# Side-chain swaps in a minibinder against an HPt domain-containing protein

The target was an HPt domain-containing protein: MHDPELLVTVEDLLRLRELDGGEMELMKSVSDYFFKTIFQDFERIQKLNEQEKLFEAQEEAHRLRASCLSLGLRPLGELFGAIEKNFVLWDEHGRREHLVRIEFCLNQSTKELSKVLESLLG

The starting minibinder was: MTEKEKLIDEAVEEEVKNNPDADDFAASIATLLELKRRGKDVNADSMELIDKLVREYYKARRR

This is the structural model for those sequences.
Amino acid sequence: MHDPELLVTVEDLLRLRELDGGEMELMKSVSDYFFKTIFQDFERIQKLNEQEKLFEAQEEAHRLRASCLSLGLRPLGELFGAIEKNFVLWDEHGRREHLVRIEFCLNQSTKELSKVLESLLG
Amino acid sequence: MTEKEKLIDEAVEEEVKNNPDADDFAASIATLLELKRRGKDVNADSMELIDKLVREYYKARRR
């Protein structure tokens, strides 16, 4: 979990630049939105878990997986994908352990993404 | 509703209609690109509104 290169796949970020004709507006717009919202969105999943609203947590995790993958955050995206697949199958202890794992990965992934974006956006 | 907000709503509706099985966030990115192609400024606020509308349109379809 402490290998920064594994947390962010730069090629995925560069695809946003390719889509944008070589410009950086799409990448910046998407990443700014992600930073603005990701911690609140994760907190929402935690609250849904506490309320035993597991299908709603799975729906939110589906969305968060996609946002992570669009920015190259593949390990974090896989952890959200595991919610999508498994939350209704796990007991409360298993769900809580997984959310702790996500919290750690989220903090590391956002720090690494900030560094990579800083180098790409100038 | 502002002119930009109306354009965003129309662009989202069209994207969802044409791509009913697409990933929600991919549809949001595609819509953001369409706005830029139409000469509109894009930023995190544009993305936020797009993402909100995309989720609403797909939720209505997926019930």
């Amino acid at each position: 979990m402490h290998d920064p290169e594994l947390l962010v796949t730069v090629e995925d970020l560069l695809r946003l630049r390719e889509l944008d004709g070589g410009e950086m507006e799409l990448m910046k717009s998407v990443s700014d939105y992600f930073f603005k919202t990701i911690f609140q969105d994760f907190e929402r999943i935690q609250k849904l878990n506490e309320q035993e609203k597991l299908f709603e947590a799975q729906e939110e995790a589906h969305r968060l997986r996609a946002s992570c993958l669009s920015l190259g955050l593949r390990p974090l995206g896989e952890l959200f994908g595991a919610i999508e697949k498994n939350f209704v199958l796990w007991d409360e202890h298993g769900r809580r352990e997984h959310l702790v794992r996500i919290e750690f990965c989220l903090n590391q992934s956002t720090k690494e993404l900030s560094k990579v974006l800083e180098s790409l956006l100038g | 509703m502002t002119e930009k907000e109306k354009l965003i709503d129309e662009a989202v509706e069209e994207e969802v209609k044409n791509n009913p099985d697409a990933d929600d966030f991919a549809a949001s990115i595609a819509t953001l690109l369409e706005l830029k192609r139409r000469g509109k400024d894009v930023n995190a606020d544009s993305m936020e509104l797009i993402d909100k509308l995309v989720r609403e349109y797909y939720k209505a379809r997926r019930r």

All structures and binding outcomes here were computed predictions, and none was measured in an experiment.

1. The first mutant put L32I into the starting design, which served as the reference, meaning the best design so far. L32, in the binder's second helix, rested against target L26. With this swap, the binder was predicted to end up binding far worse. I32 still reached L26, but binder A44 lost touch with target Y33. Isoleucine branches right beside the backbone, which may have suited the helix poorly and shifted the fit. The swap was dropped.

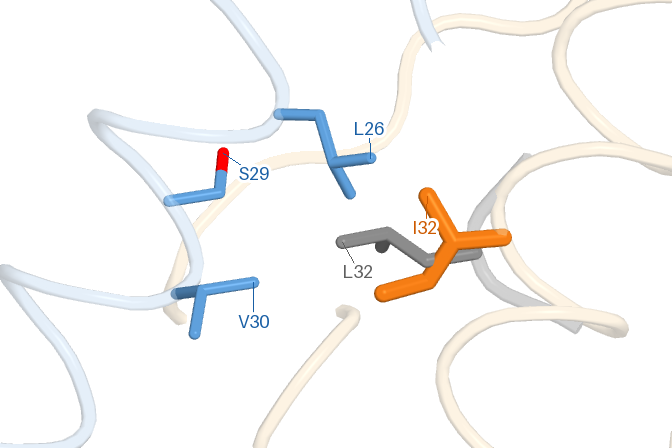
L32I near target L26, S29 and V30, with the old side chain in gray, the new one in orange and target residues in blue. In every panel, a dashed line is a polar contact in that particular model; the discussion ignores those that don't recur across predictions.

2. R55L replaced an arginine in the binder's third helix that lay against target R63, positive charge beside positive charge. Once it was in the sequence, predicted affinity was about unchanged, and the reference stood. L55 kept the contact without the charge, which suggests that the repulsion had cost little.

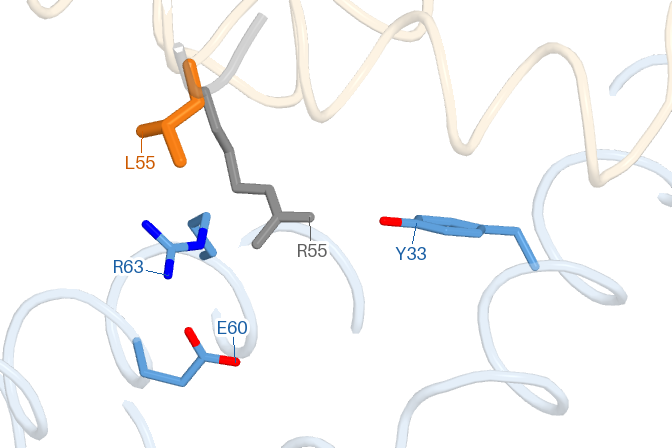
R55L with target Y33, E60 and R63.

3. K36L changed a lysine in the binder's second helix that leaned on target D20 and E25 and formed salt bridges with D20, E23 and E25. When it was made, modelled recognition of the target deteriorated sharply. The mutant could not be placed on the target with confidence. Leucine has no charge to offer this acidic cluster, so losing the salt bridges was the likely cause. The lysine stayed.

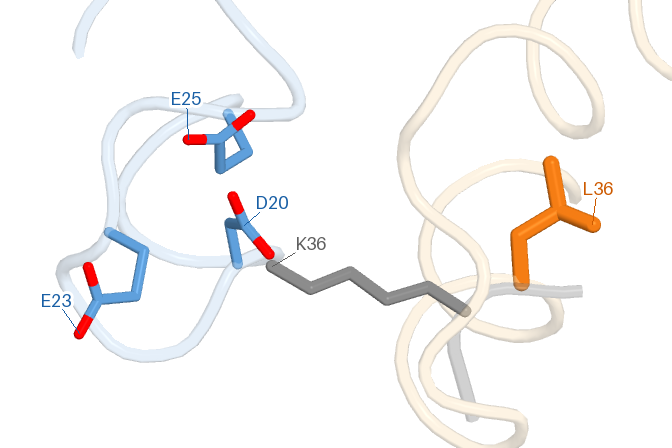
Binder swap K36L with target D20, E23 and E25.

4. N43Q lengthened a residue in the loop between the binder's second and third helices, where N43 made a backbone hydrogen bond with target S29. The swap was a large loss for predicted binding and was discarded. No reliable bound arrangement emerged. Glutamine keeps the amide group, so its extra length may have unsettled the loop.

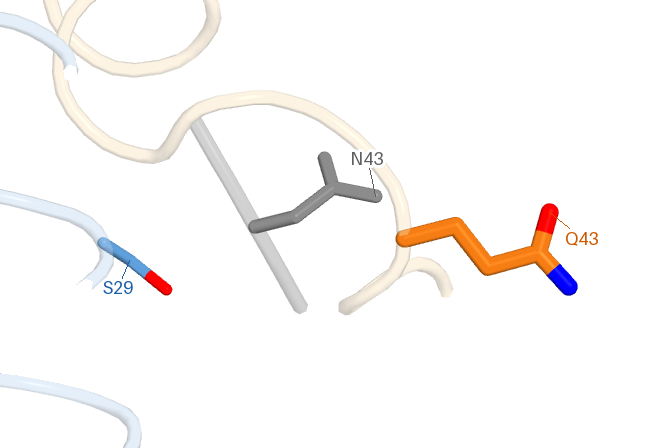
N43Q laid onto the reference's pose, beside target S29.

5. A44I enlarged an alanine in the binder's third helix that sat against target D32 and Y33. As for this mutant, it ended up binding far worse in the prediction and was set aside. I44 kept both neighbours and also touched target K36, while binder D45 lost its salt bridge to that lysine. The added bulk probably crowded the charged pair apart: a new contact can come at the price of an existing one.

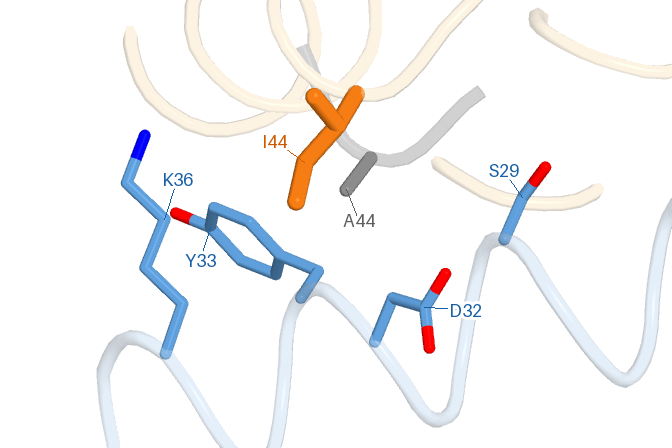
A44I with target S29, D32, Y33 and K36.

6. A44S added a hydroxyl to the same alanine next to target D32 and Y33. With serine in place, computed affinity stayed about level, and the reference kept its alanine. S44 touched the same target residues. Read alongside A44I, this implied that small size mattered more here than a nonpolar surface.

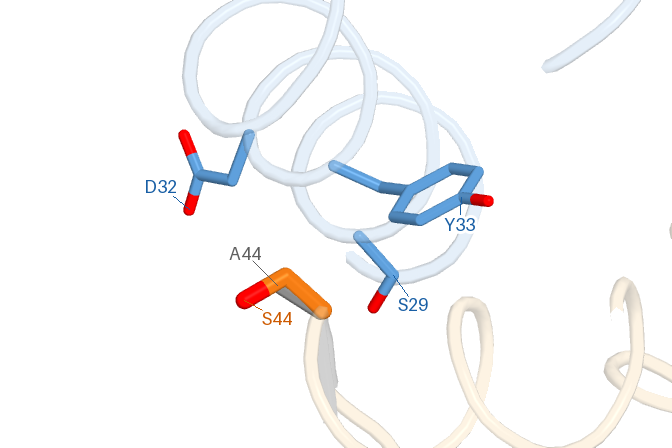
A44S with target S29, D32 and Y33.

7. D51W replaced an aspartate in the binder's third helix that lay against target Y33, hydrogen-bonded to it and formed a salt bridge with target R63. Predicted recognition deteriorated greatly, so the swap was rejected. The mutant's position on the target was uncertain. Tryptophan is large and uncharged, and either its bulk or the loss of the aspartate's polar bonds could have been responsible.

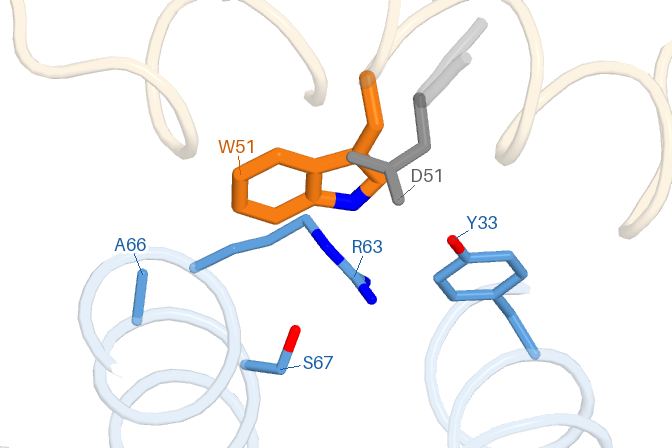
D51W with target Y33, R63, A66 and S67.

8. R63Q altered the binder's own last residue, which had no lasting contact with the target. The swap was a predicted gain for binding, and this mutant became the reference. Q63 made no lasting contact either, so the contacts did not explain the result.

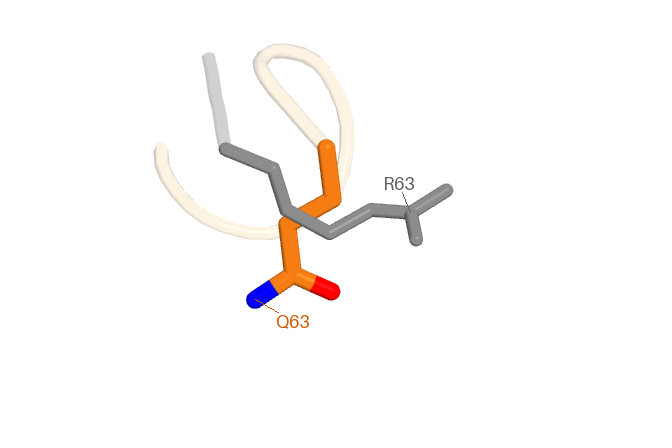
Binder swap R63Q, with the old binder laid onto the new pose and no target residue near enough to draw.

9. F25Q exchanged an aromatic ring in the binder's second helix for an amide. F25 had nestled against target V30, A66, S67 and S70. The binder ended up with better predicted binding, and F25Q joined R63Q in the reference. Q25 gave up V30 but stayed against A66, S67 and S70, and it hydrogen-bonded to both serines. An amide can pair with hydroxyls in a way a phenyl ring cannot, which probably made it a closer match for this partly polar patch.

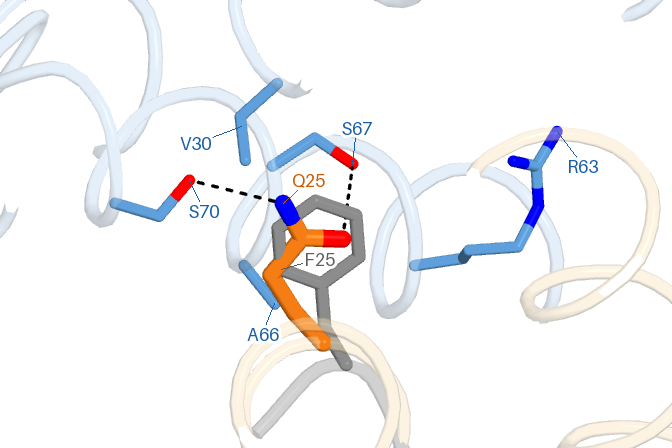
F25Q with target V30, R63, A66, S67 and S70.

10. D41K reversed the charge of a binder loop residue that sat close to target E25, which is also negative. Once lysine was in the sequence, predicted affinity was higher, and the swap was carried into the reference. K41 only grazed E25, and a contact between binder I29 and target L16 disappeared. The benefit probably came from relieving repulsion near the target's acidic cluster, since no new salt bridge appeared.

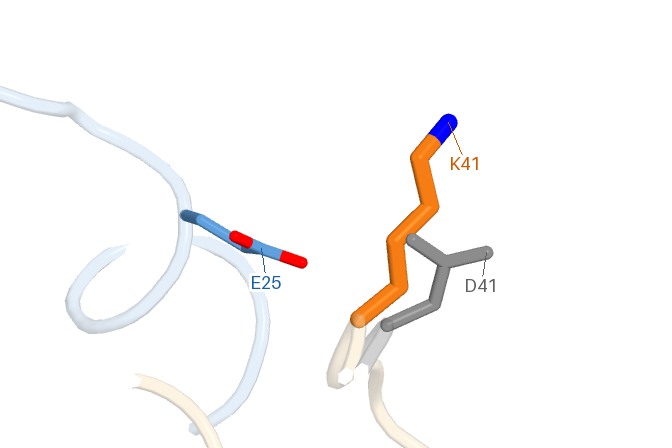
D41K with target E25.

11. S28L put a larger, nonpolar side chain on the binder's second helix, where serine had made no consistent target contact. Modelled recognition deteriorated steeply, and the serine was kept. L28 scarcely reached target Y33, while binder V42 lost its packing against target E25 and its backbone hydrogen bonds with E25 and S29. The leucine may have acted as a wedge that lifted the loop off the target.

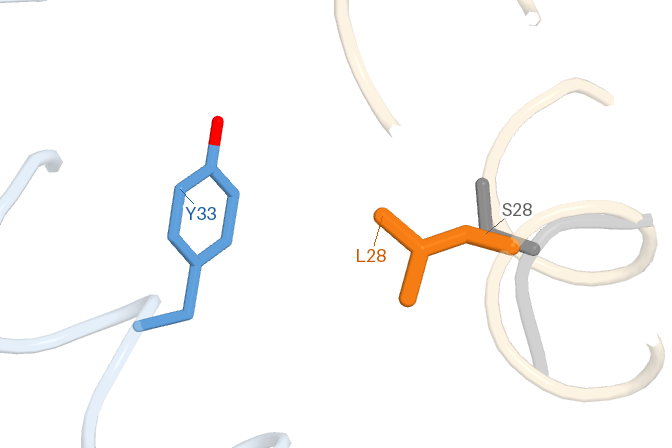
S28L with target Y33.

12. L32M returned to the binder leucine that rested on target L26. The swap was roughly binding-neutral in the prediction and was not adopted. M32 preserved that contact. Methionine, like leucine and unlike isoleucine, has no branch next to the backbone, supporting the idea that shape mattered here along with nonpolar character.

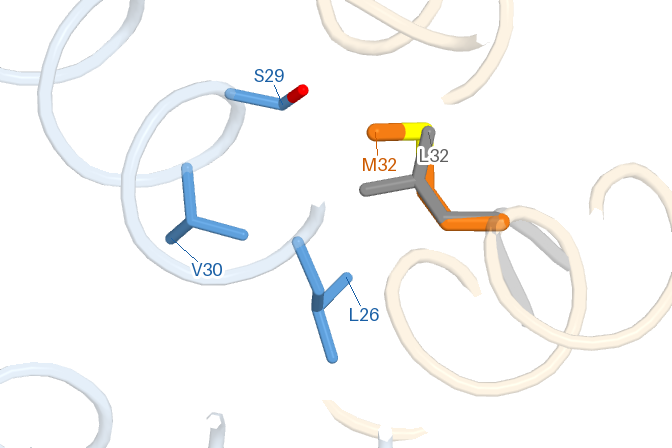
L32M with target L26, S29 and V30.

13. L33T shortened a residue in the binder's second helix that touched target L19 and L26. The mutant was predicted to bind about as well as the reference, which stayed as it was. T33 held on to L26 alone. Elsewhere, binder I29 moved from target L26 to L16, binder K36 met target L26, and binder M47 met target V30. This repacking may have made up for the smaller side chain.

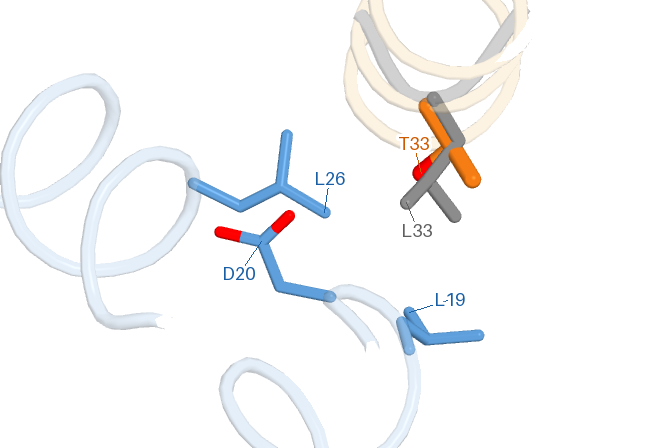
L33T with target L19, D20 and L26.

14. N43Q came up again, now in a reference carrying R63Q+F25Q+D41K, where binder N43 still made its backbone hydrogen bond with target S29. With glutamine in the sequence, computed affinity was far lower, and the swap was again discarded. Q43 merely brushed S29, without the hydrogen bond, and binder A44 came away from target Y33. The longer side chain seemed to disturb both the loop and the start of the next helix.

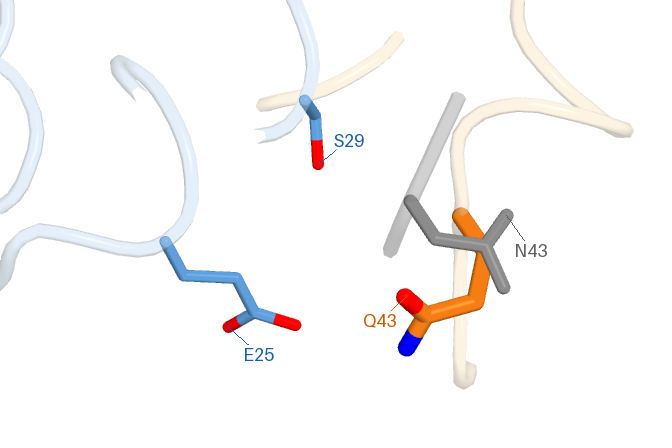
N43Q with target E25 and S29.

15. E48Q removed the charge from a glutamate in the binder's third helix that lay on target Y33 and formed a salt bridge with target K36. Predicted recognition continued essentially unaltered, as did the reference. Q48 stayed on Y33 and hydrogen-bonded to the lysine, which plausibly stood in for the salt bridge. Binder R55 also came near the similarly charged target R44.

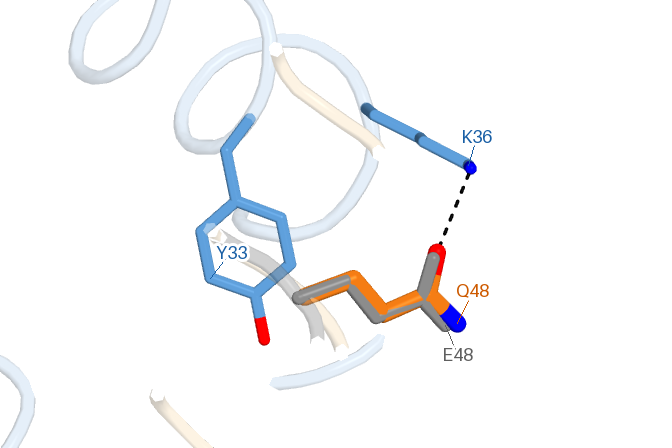
E48Q with target Y33 and K36.

16. N43S shortened the binder loop asparagine that shared a backbone hydrogen bond with target S29. The swap was computed to be about neutral for binding and was not taken forward. S43 retained the bond. Asparagine and serine are both short and common in turns, so they may have supported a loop shape that glutamine did not.

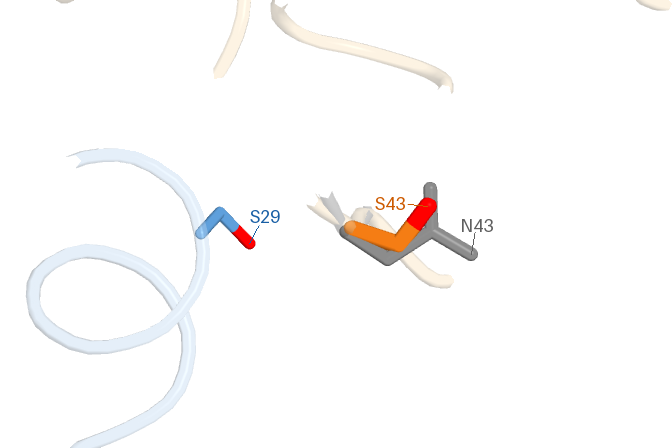
N43S with target S29.

17. V42I added a carbon to a binder loop valine that touched target E25 and made backbone hydrogen bonds with E25 and S29. As modelled, the binder ended up binding about as well as before, and the reference kept valine. I42 preserved all of this and also reached target L26. The backbone bonds probably counted for more than the extra packing.

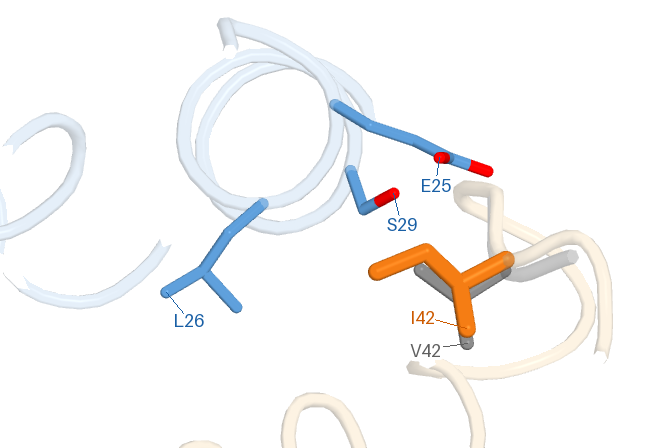
V42I with target E25, L26 and S29.

The best design overall carried F25Q+D41K+R63Q. Its interface was modelled with confidence, and it was predicted to bind far better than the starting design.

Its sequence was: MTEKEKLIDEAVEEEVKNNPDADDQAASIATLLELKRRGKKVNADSMELIDKLVREYYKARRQ

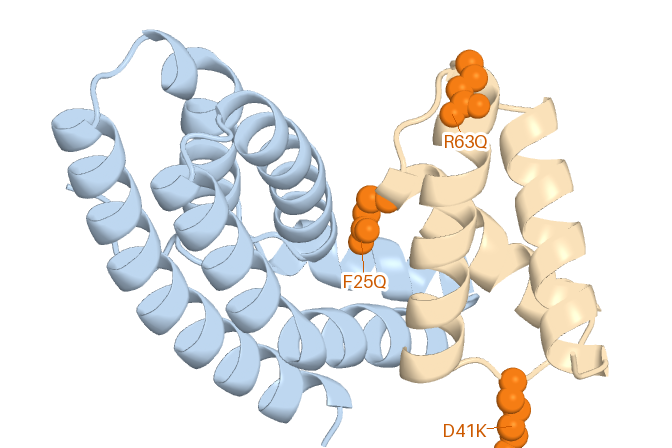
The whole final complex, with the target in pale blue, the binder in pale orange and the side chains of F25Q+D41K+R63Q as orange spheres.

The predictions favored a binder that complemented this target's polar patches. Glutamine at binder position 25 supplied hydrogen bonds to target S67 and S70. The target's acidic D20, E23 and E25 called for a positive side chain at binder position 36, and lysine was preferred to aspartate at 41. On the third helix, binder D51 engaged target Y33 and R63, while D45 and E48 paired with target K36, although a neutral amide also served at 48. Glutamine was favored at the binder's last position for no evident structural reason.

Nonpolar packing centred on target L26, covered by binder I29, L32 and L33, and on target Y33, met by binder A44 and M47. The predictions favored leucine or methionine at binder position 32 and a small residue at 44. The loop's backbone bonds to target E25 and S29 held with valine or isoleucine at 42 and asparagine or serine at 43. Threonine at 33 and leucine at 55 were tolerated. For predicted binding, the choices to avoid in the binder were leucine at 28 or 36, isoleucine at 32 or 44, glutamine at 43 and tryptophan at 51.